Biochemist: The target is a DNA methylase from Bclasvirinae, possibly just one domain of it: MIRETYVSAAAGETDAVIIETDPTLAEVGVSMFSAFDQPELEAALDASQVGAIVRQLTTWLAERAR

The starting design is a 92-residue minibinder: GPPVRLSEGSTAREAIAALYELAGSPNVRREATDDERVYRIDLSDLPEDARVEAFVIAIIAALLNAVEDPRVSRAEVRLSGDRITLSIEYLA

The predicted pose of the binder on its target:
Amino acid sequence: MIRETYVSAAAGETDAVIIETDPTLAEVGVSMFSAFDQPELEAALDASQVGAIVRQLTTWLAERAR
Amino acid sequence: GPPVRLSEGSTAREAIAALYELAGSPNVRREATDDERVYRIDLSDLPEDARVEAFVIAIIAALLNAVEDPRVSRAEVRLSGDRITLSIEYLA
């Protein structure tokens, strides 16, 4: 039935990156937290800032593959 | 497997395709509900090196989906033990 959707919440602590949008805003909210009661990082990013992060991450991936 | 290739100009679709290619899709799952759609990719059993790469690619995919598609209300990447989940929720 509907079961497997819930396995991961039952696992408890997770590392997560959560991105939320609001159609009335030109920015996305990004939240990050680690397992076990760790401080969250929160930021509001516009599309240009998101693009910059994506570029840095893709560069990191390419350099790691070398 | 073949190297996963993403560039600074990659699209949300290309990022998701890269994740599928890296994972080999043994546990890909997609869900839909009556009131909203949730697209979910669930990966497990990856070696540690591939798991870090998959986590980063999933984050890129989440960011690009959220920026490119105005129907996306939420995107999240979770790492729980050795499992990575990318979930994308749509407004209507």

How does it sit?

Structural biologist: Binder strand 3 pairs backbone to backbone with target D15, V17, I19 and T21. Alongside it, binder helix 2 covers a hydrophobic helical face formed by target V50, V54, L57, W60 and L61. All structures and outcomes here are computed, with no measurements behind them.

Biochemist: Take the best design so far as the template. Can I order L to R at position 91 without worrying about losing binding?

Structural biologist: Yes, binding is predicted to improve. In this binder loop, leucine has no lasting target contact. Arginine hydrogen-bonds to target T21 and rests against P23, probably extending the interface. This becomes the template.

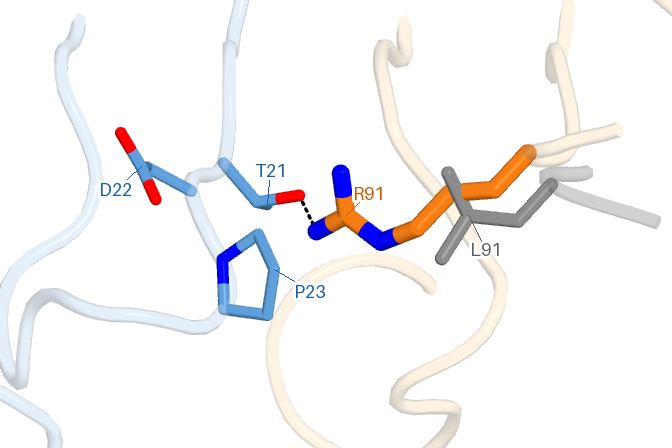
L to R at position 91, old side chain gray and new orange, with target T21, D22 and P23 in blue. Only one of the repeated predictions is pictured each time, with dashes for its possible hydrogen bonds; some don't hold up in repeat predictions, and the text doesn't count them.

Biochemist: What's the verdict on N to L at position 65?

Structural biologist: Neutral, with predicted binding about unchanged. Neither side chain at this helix 2 position steadily touches the target. The template stays.

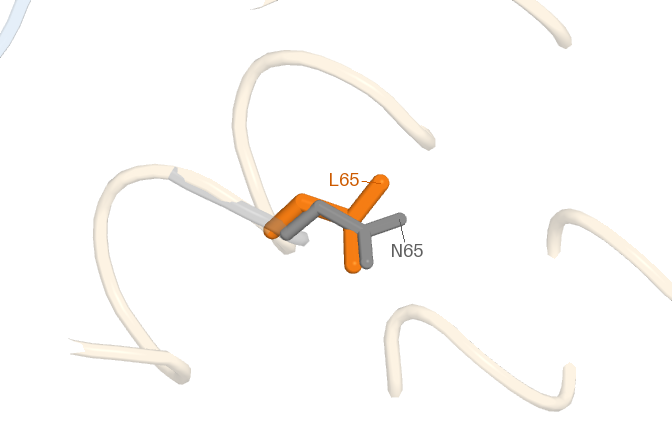
N to L at position 65, with no target residue close enough to draw.

Biochemist: Suppose S to K at position 73 and V to E at position 77 were present. Would this be a poorer binder?

Structural biologist: Yes, a far poorer one by prediction. Both original residues pair strand 3 with the target, at T21 and V17 respectively. The mutant cannot be placed reliably. A charge beside hydrophobic target V17 may be costly, but neither mutation is tested alone.

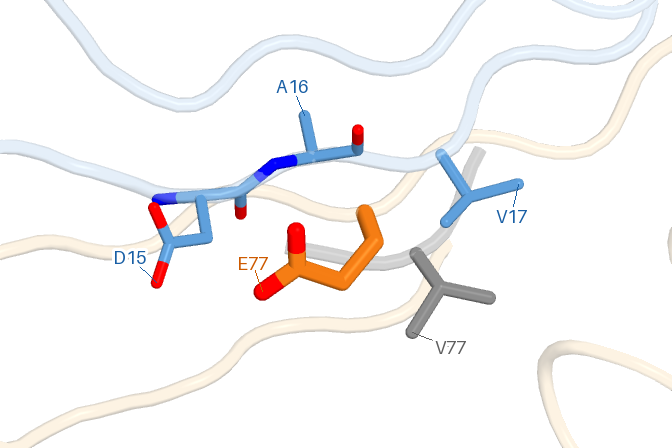
V to E at position 77, overlaid on the template's pose, with target D15, A16 and V17.

Biochemist: Can I safely order S to H at position 7 with A to L at position 66?

Structural biologist: No, predicted binding drops sharply. Binder loop position 7 only grazes target T58 either way. On helix 2, leucine presses against target I19, E20 and T21, where alanine makes little contact. Binder V72 and S73 lose hydrogen bonds to target T21, suggesting that the bulk disturbs the strand's end.

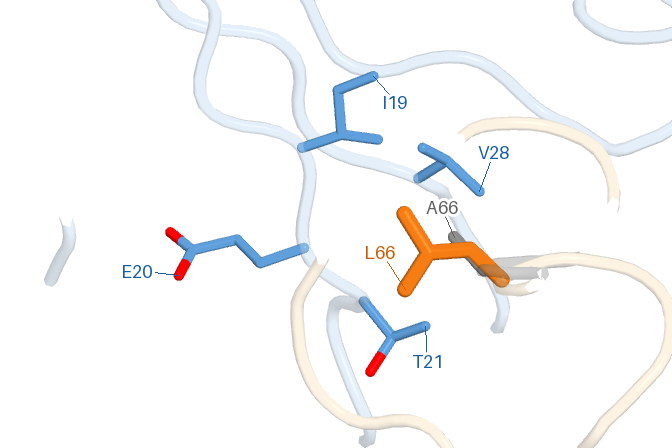
A to L at position 66, with target I19, E20, T21 and V28.

Biochemist: What's the verdict on V to S at position 52 with E to I at position 76?

Structural biologist: Neutral in the prediction, so neither is kept. Serine on helix 2 gives up most of valine's contact with target W60, while isoleucine on strand 3 lies against target I18, as glutamate does.

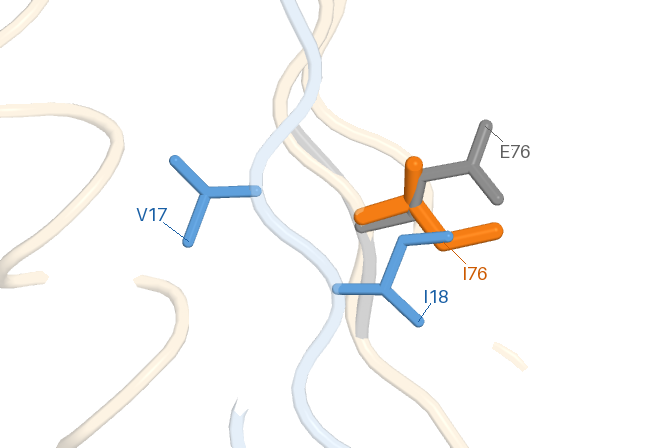
E to I at position 76, with target V17 and I18.

Biochemist: Suppose we had R to E at position 30. Would binding suffer?

Structural biologist: No, it is expected to be about as good. This strand 1 position has no stable target contact with either charge. Binder D49 and E53 gain contacts with target R64, without evident benefit, and the template stands.

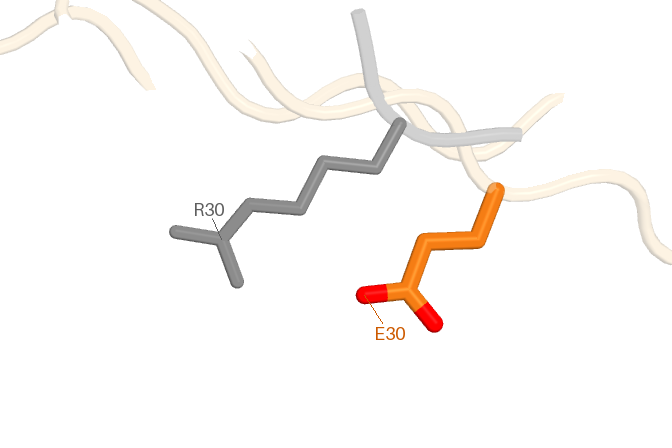
R to E at position 30, the old binder overlaid on the new pose, with no target residue nearby.

Biochemist: Can I order I to L at position 60 with E to Q at position 76 without losing binding?

Structural biologist: No, predicted binding drops. Leucine on helix 2 keeps target L57 and adds V54, and glutamine still meets target I18. Binder S73 loses a hydrogen bond to target T21, but other contacts appear, so the decline has no clear explanation.

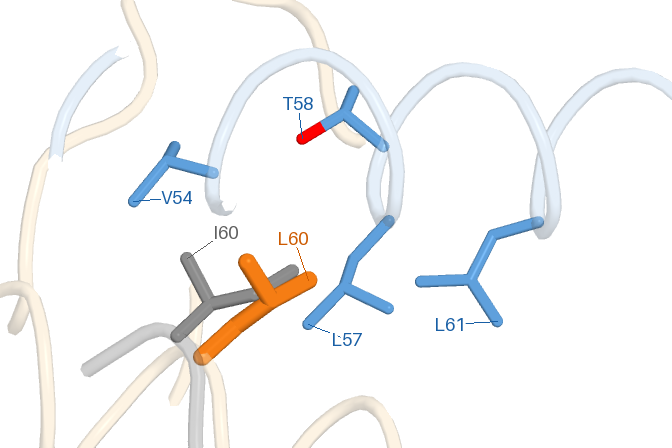
I to L at position 60, with target V54, L57, T58 and L61.

Biochemist: What's the verdict on A to L at position 75 with E to R at position 89?

Structural biologist: Favourable: modelled binding improves. Leucine keeps strand 3's backbone bond to target I19 and adds hydrophobic packing against it. Position 89, on strand 4, has no steady contact either way. Elsewhere, binder E53, F55 and V56 gain target R64, D15 and A10 respectively. The mutations' contributions cannot be separated, and both join R91 in the template.

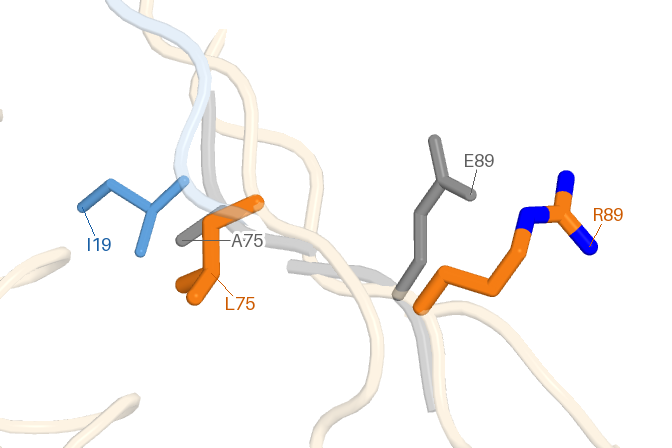
A to L at position 75 and E to R at position 89, with target I19.

Biochemist: Suppose L to I at position 63 were present. A poorer binder?

Structural biologist: Yes, predicted to be far poorer. From helix 2, leucine bridges target I19 on the strand and V50 and V54 on the helix. Isoleucine retains only I19, and binder V67 also loses target V50. Branching nearer the backbone probably fits this site badly.

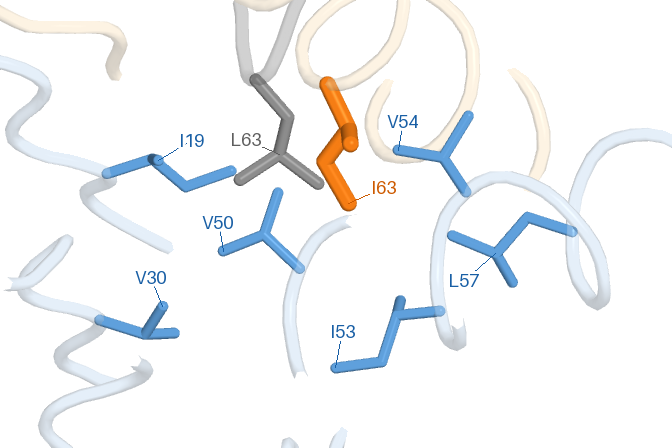
L to I at position 63, with target I19, V50 and V54.

Biochemist: Can I order F to N at position 55 with L to Y at position 63 without worry?

Structural biologist: No, expect a large loss, with no dependable binding arrangement predicted. On helix 2, asparagine may not replace phenylalanine's contact with target T14 and D15, and tyrosine may be too large and polar between target I19, V50 and V54. Either could be responsible.

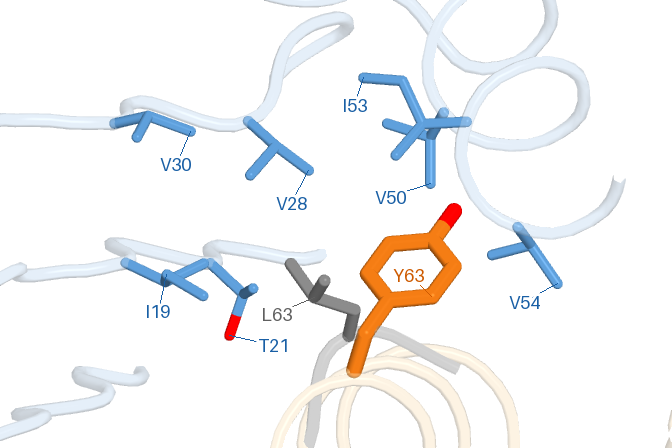
L to Y at position 63, with target I19, V50, I53 and V54.

Biochemist: And the verdict on P to A at position 3 with V to F at position 56?

Structural biologist: Unfavourable, with weaker predicted binding. Binder loop position 3 makes no lasting contact either way. Valine on helix 2 nestles among target A10, L57, W60 and L61, whereas phenylalanine meets only A11 and W60, perhaps because the ring cannot fit the same hollow.

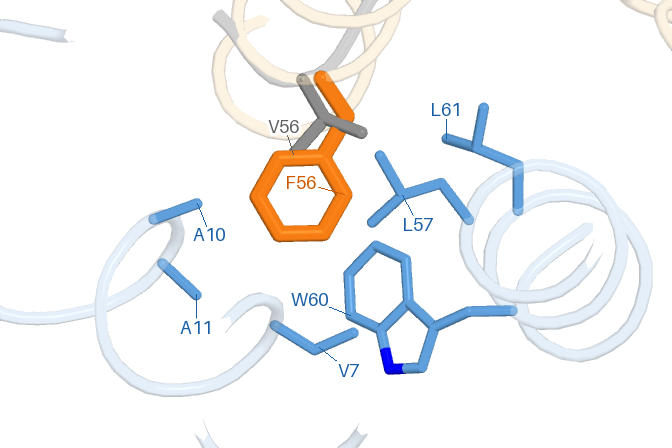
V to F at position 56, with target A10, A11, L57, W60 and L61.

Biochemist: Suppose V to T at position 56 came with I to R at position 60. Would binding weaken?

Structural biologist: Yes, greatly, and the prediction finds no convincing placement. Both original helix 2 residues touch target L57. Burying a hydroxyl and a charge against that hydrophobic face would plausibly be costly.

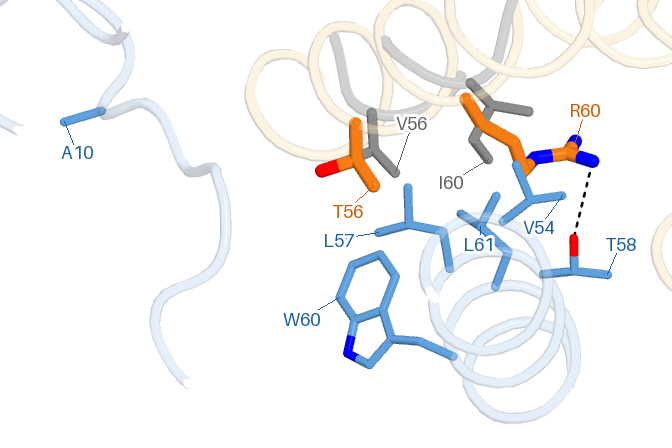
V to T at position 56 and I to R at position 60, with target L57, W60 and L61.

Biochemist: Can I safely order I to A at position 60 with E to Y at position 76?

Structural biologist: No, computed binding falls steeply. Alanine only brushes target V54 and L57, while tyrosine keeps the contact with target I18. Binder F55, V56 and R78 also lose contacts. A cavity under helix 2 is plausible, though tyrosine may contribute.

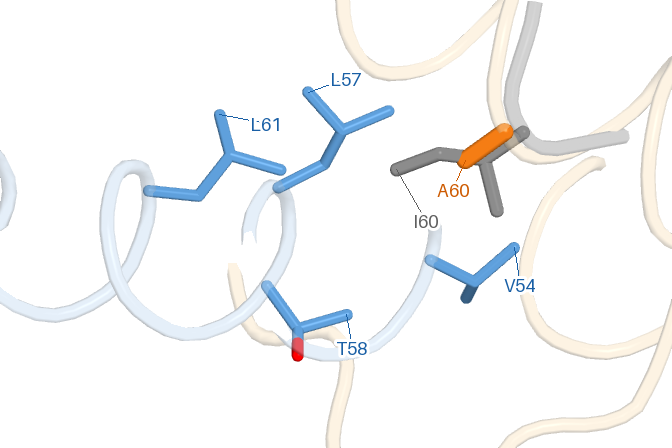
I to A at position 60, with target V54, L57, T58 and L61.

Biochemist: What's the verdict on R to D at position 74 with V to K at position 77?

Structural biologist: Strongly unfavourable by prediction, with no trustworthy pose. In the template, R74 lies against target I18 and E20, and V77 pairs with target V17. Aspartate might repel E20, while lysine puts charge near a hydrophobic surface.

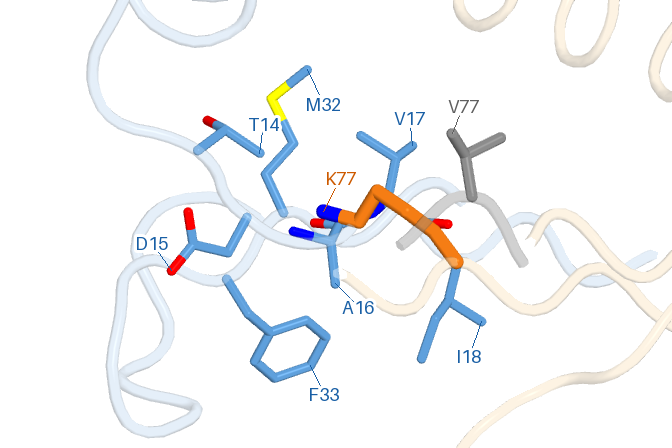
V to K at position 77, overlaid on the template's pose, with target V17, M32 and F33.

Biochemist: Suppose S to H at position 73 and R to L at position 91 were present. A poorer binder?

Structural biologist: Yes, much poorer as modelled. Histidine preserves strand 3's pairing with target T21, but leucine gives up arginine's hold on target T21 and P23. That fits arginine's earlier benefit, although histidine may add to the loss.

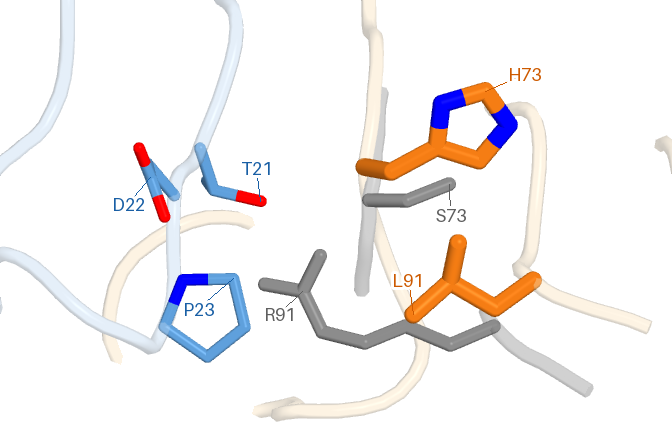
S to H at position 73 and R to L at position 91, with target T21, D22 and P23.

Biochemist: Can I order I to L at position 59 with R to Y at position 91 without losing binding?

Structural biologist: No, a large drop is predicted. Leucine on helix 2 keeps target V17 and adds L57, and tyrosine still engages target T21 and P23, so local contacts don't explain it. Binder F55 loses target T14 and D15, and binder V56 loses target A10, possibly reflecting a shifted helix.

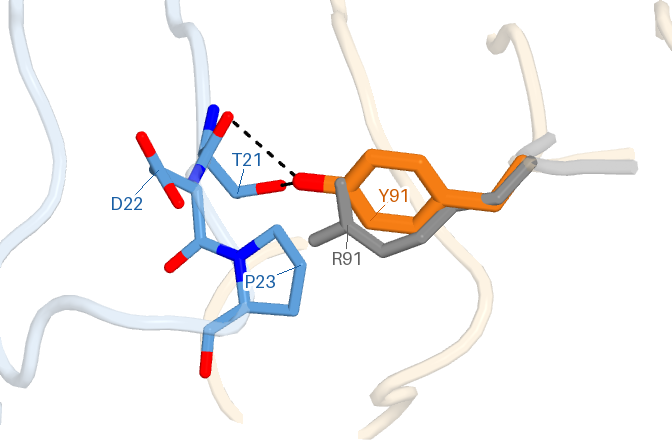
R to Y at position 91, with target T21, D22 and P23.

Biochemist: Which design comes out best?

Structural biologist: The one with L to R at position 91, A to L at position 75 and E to R at position 89: GPPVRLSEGSTAREAIAALYELAGSPNVRREATDDERVYRIDLSDLPEDARVEAFVIAIIAALLNAVEDPRVSRLEVRLSGDRITLSIRYRA

It is predicted to bind far better than the start, with a confidently modelled interface.

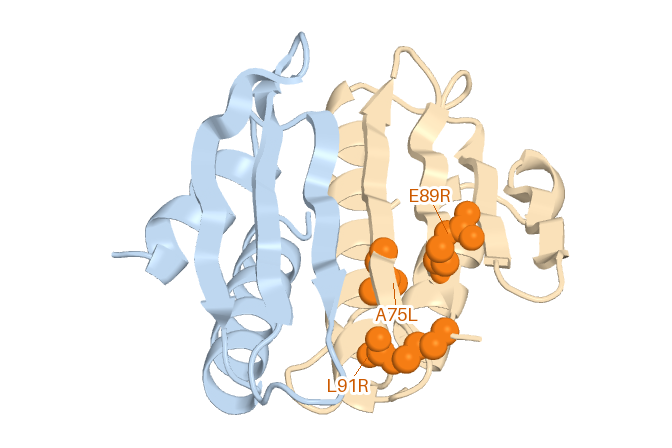
The final complex, target pale blue and binder pale orange, with the mutated side chains as orange spheres.

Biochemist: So what does this target want from a binder?

Structural biologist: The predictions favour a strand paired with the target's through binder positions 73, 75, 77 and 79, with arginine at 91 reaching target T21 and P23. Leucine at 75 covers target I19, though its benefit is seen only alongside binder R89. On helix 2, they favour closely fitting aliphatic side chains: V56, I60 and, most clearly, L63, where even an isomer fares badly.

The other warnings come from paired mutations, so they are less certain. Avoid charge at binder positions 60 and 77, extra bulk at 56, 63 and 66, shrinking 60, and replacing R91.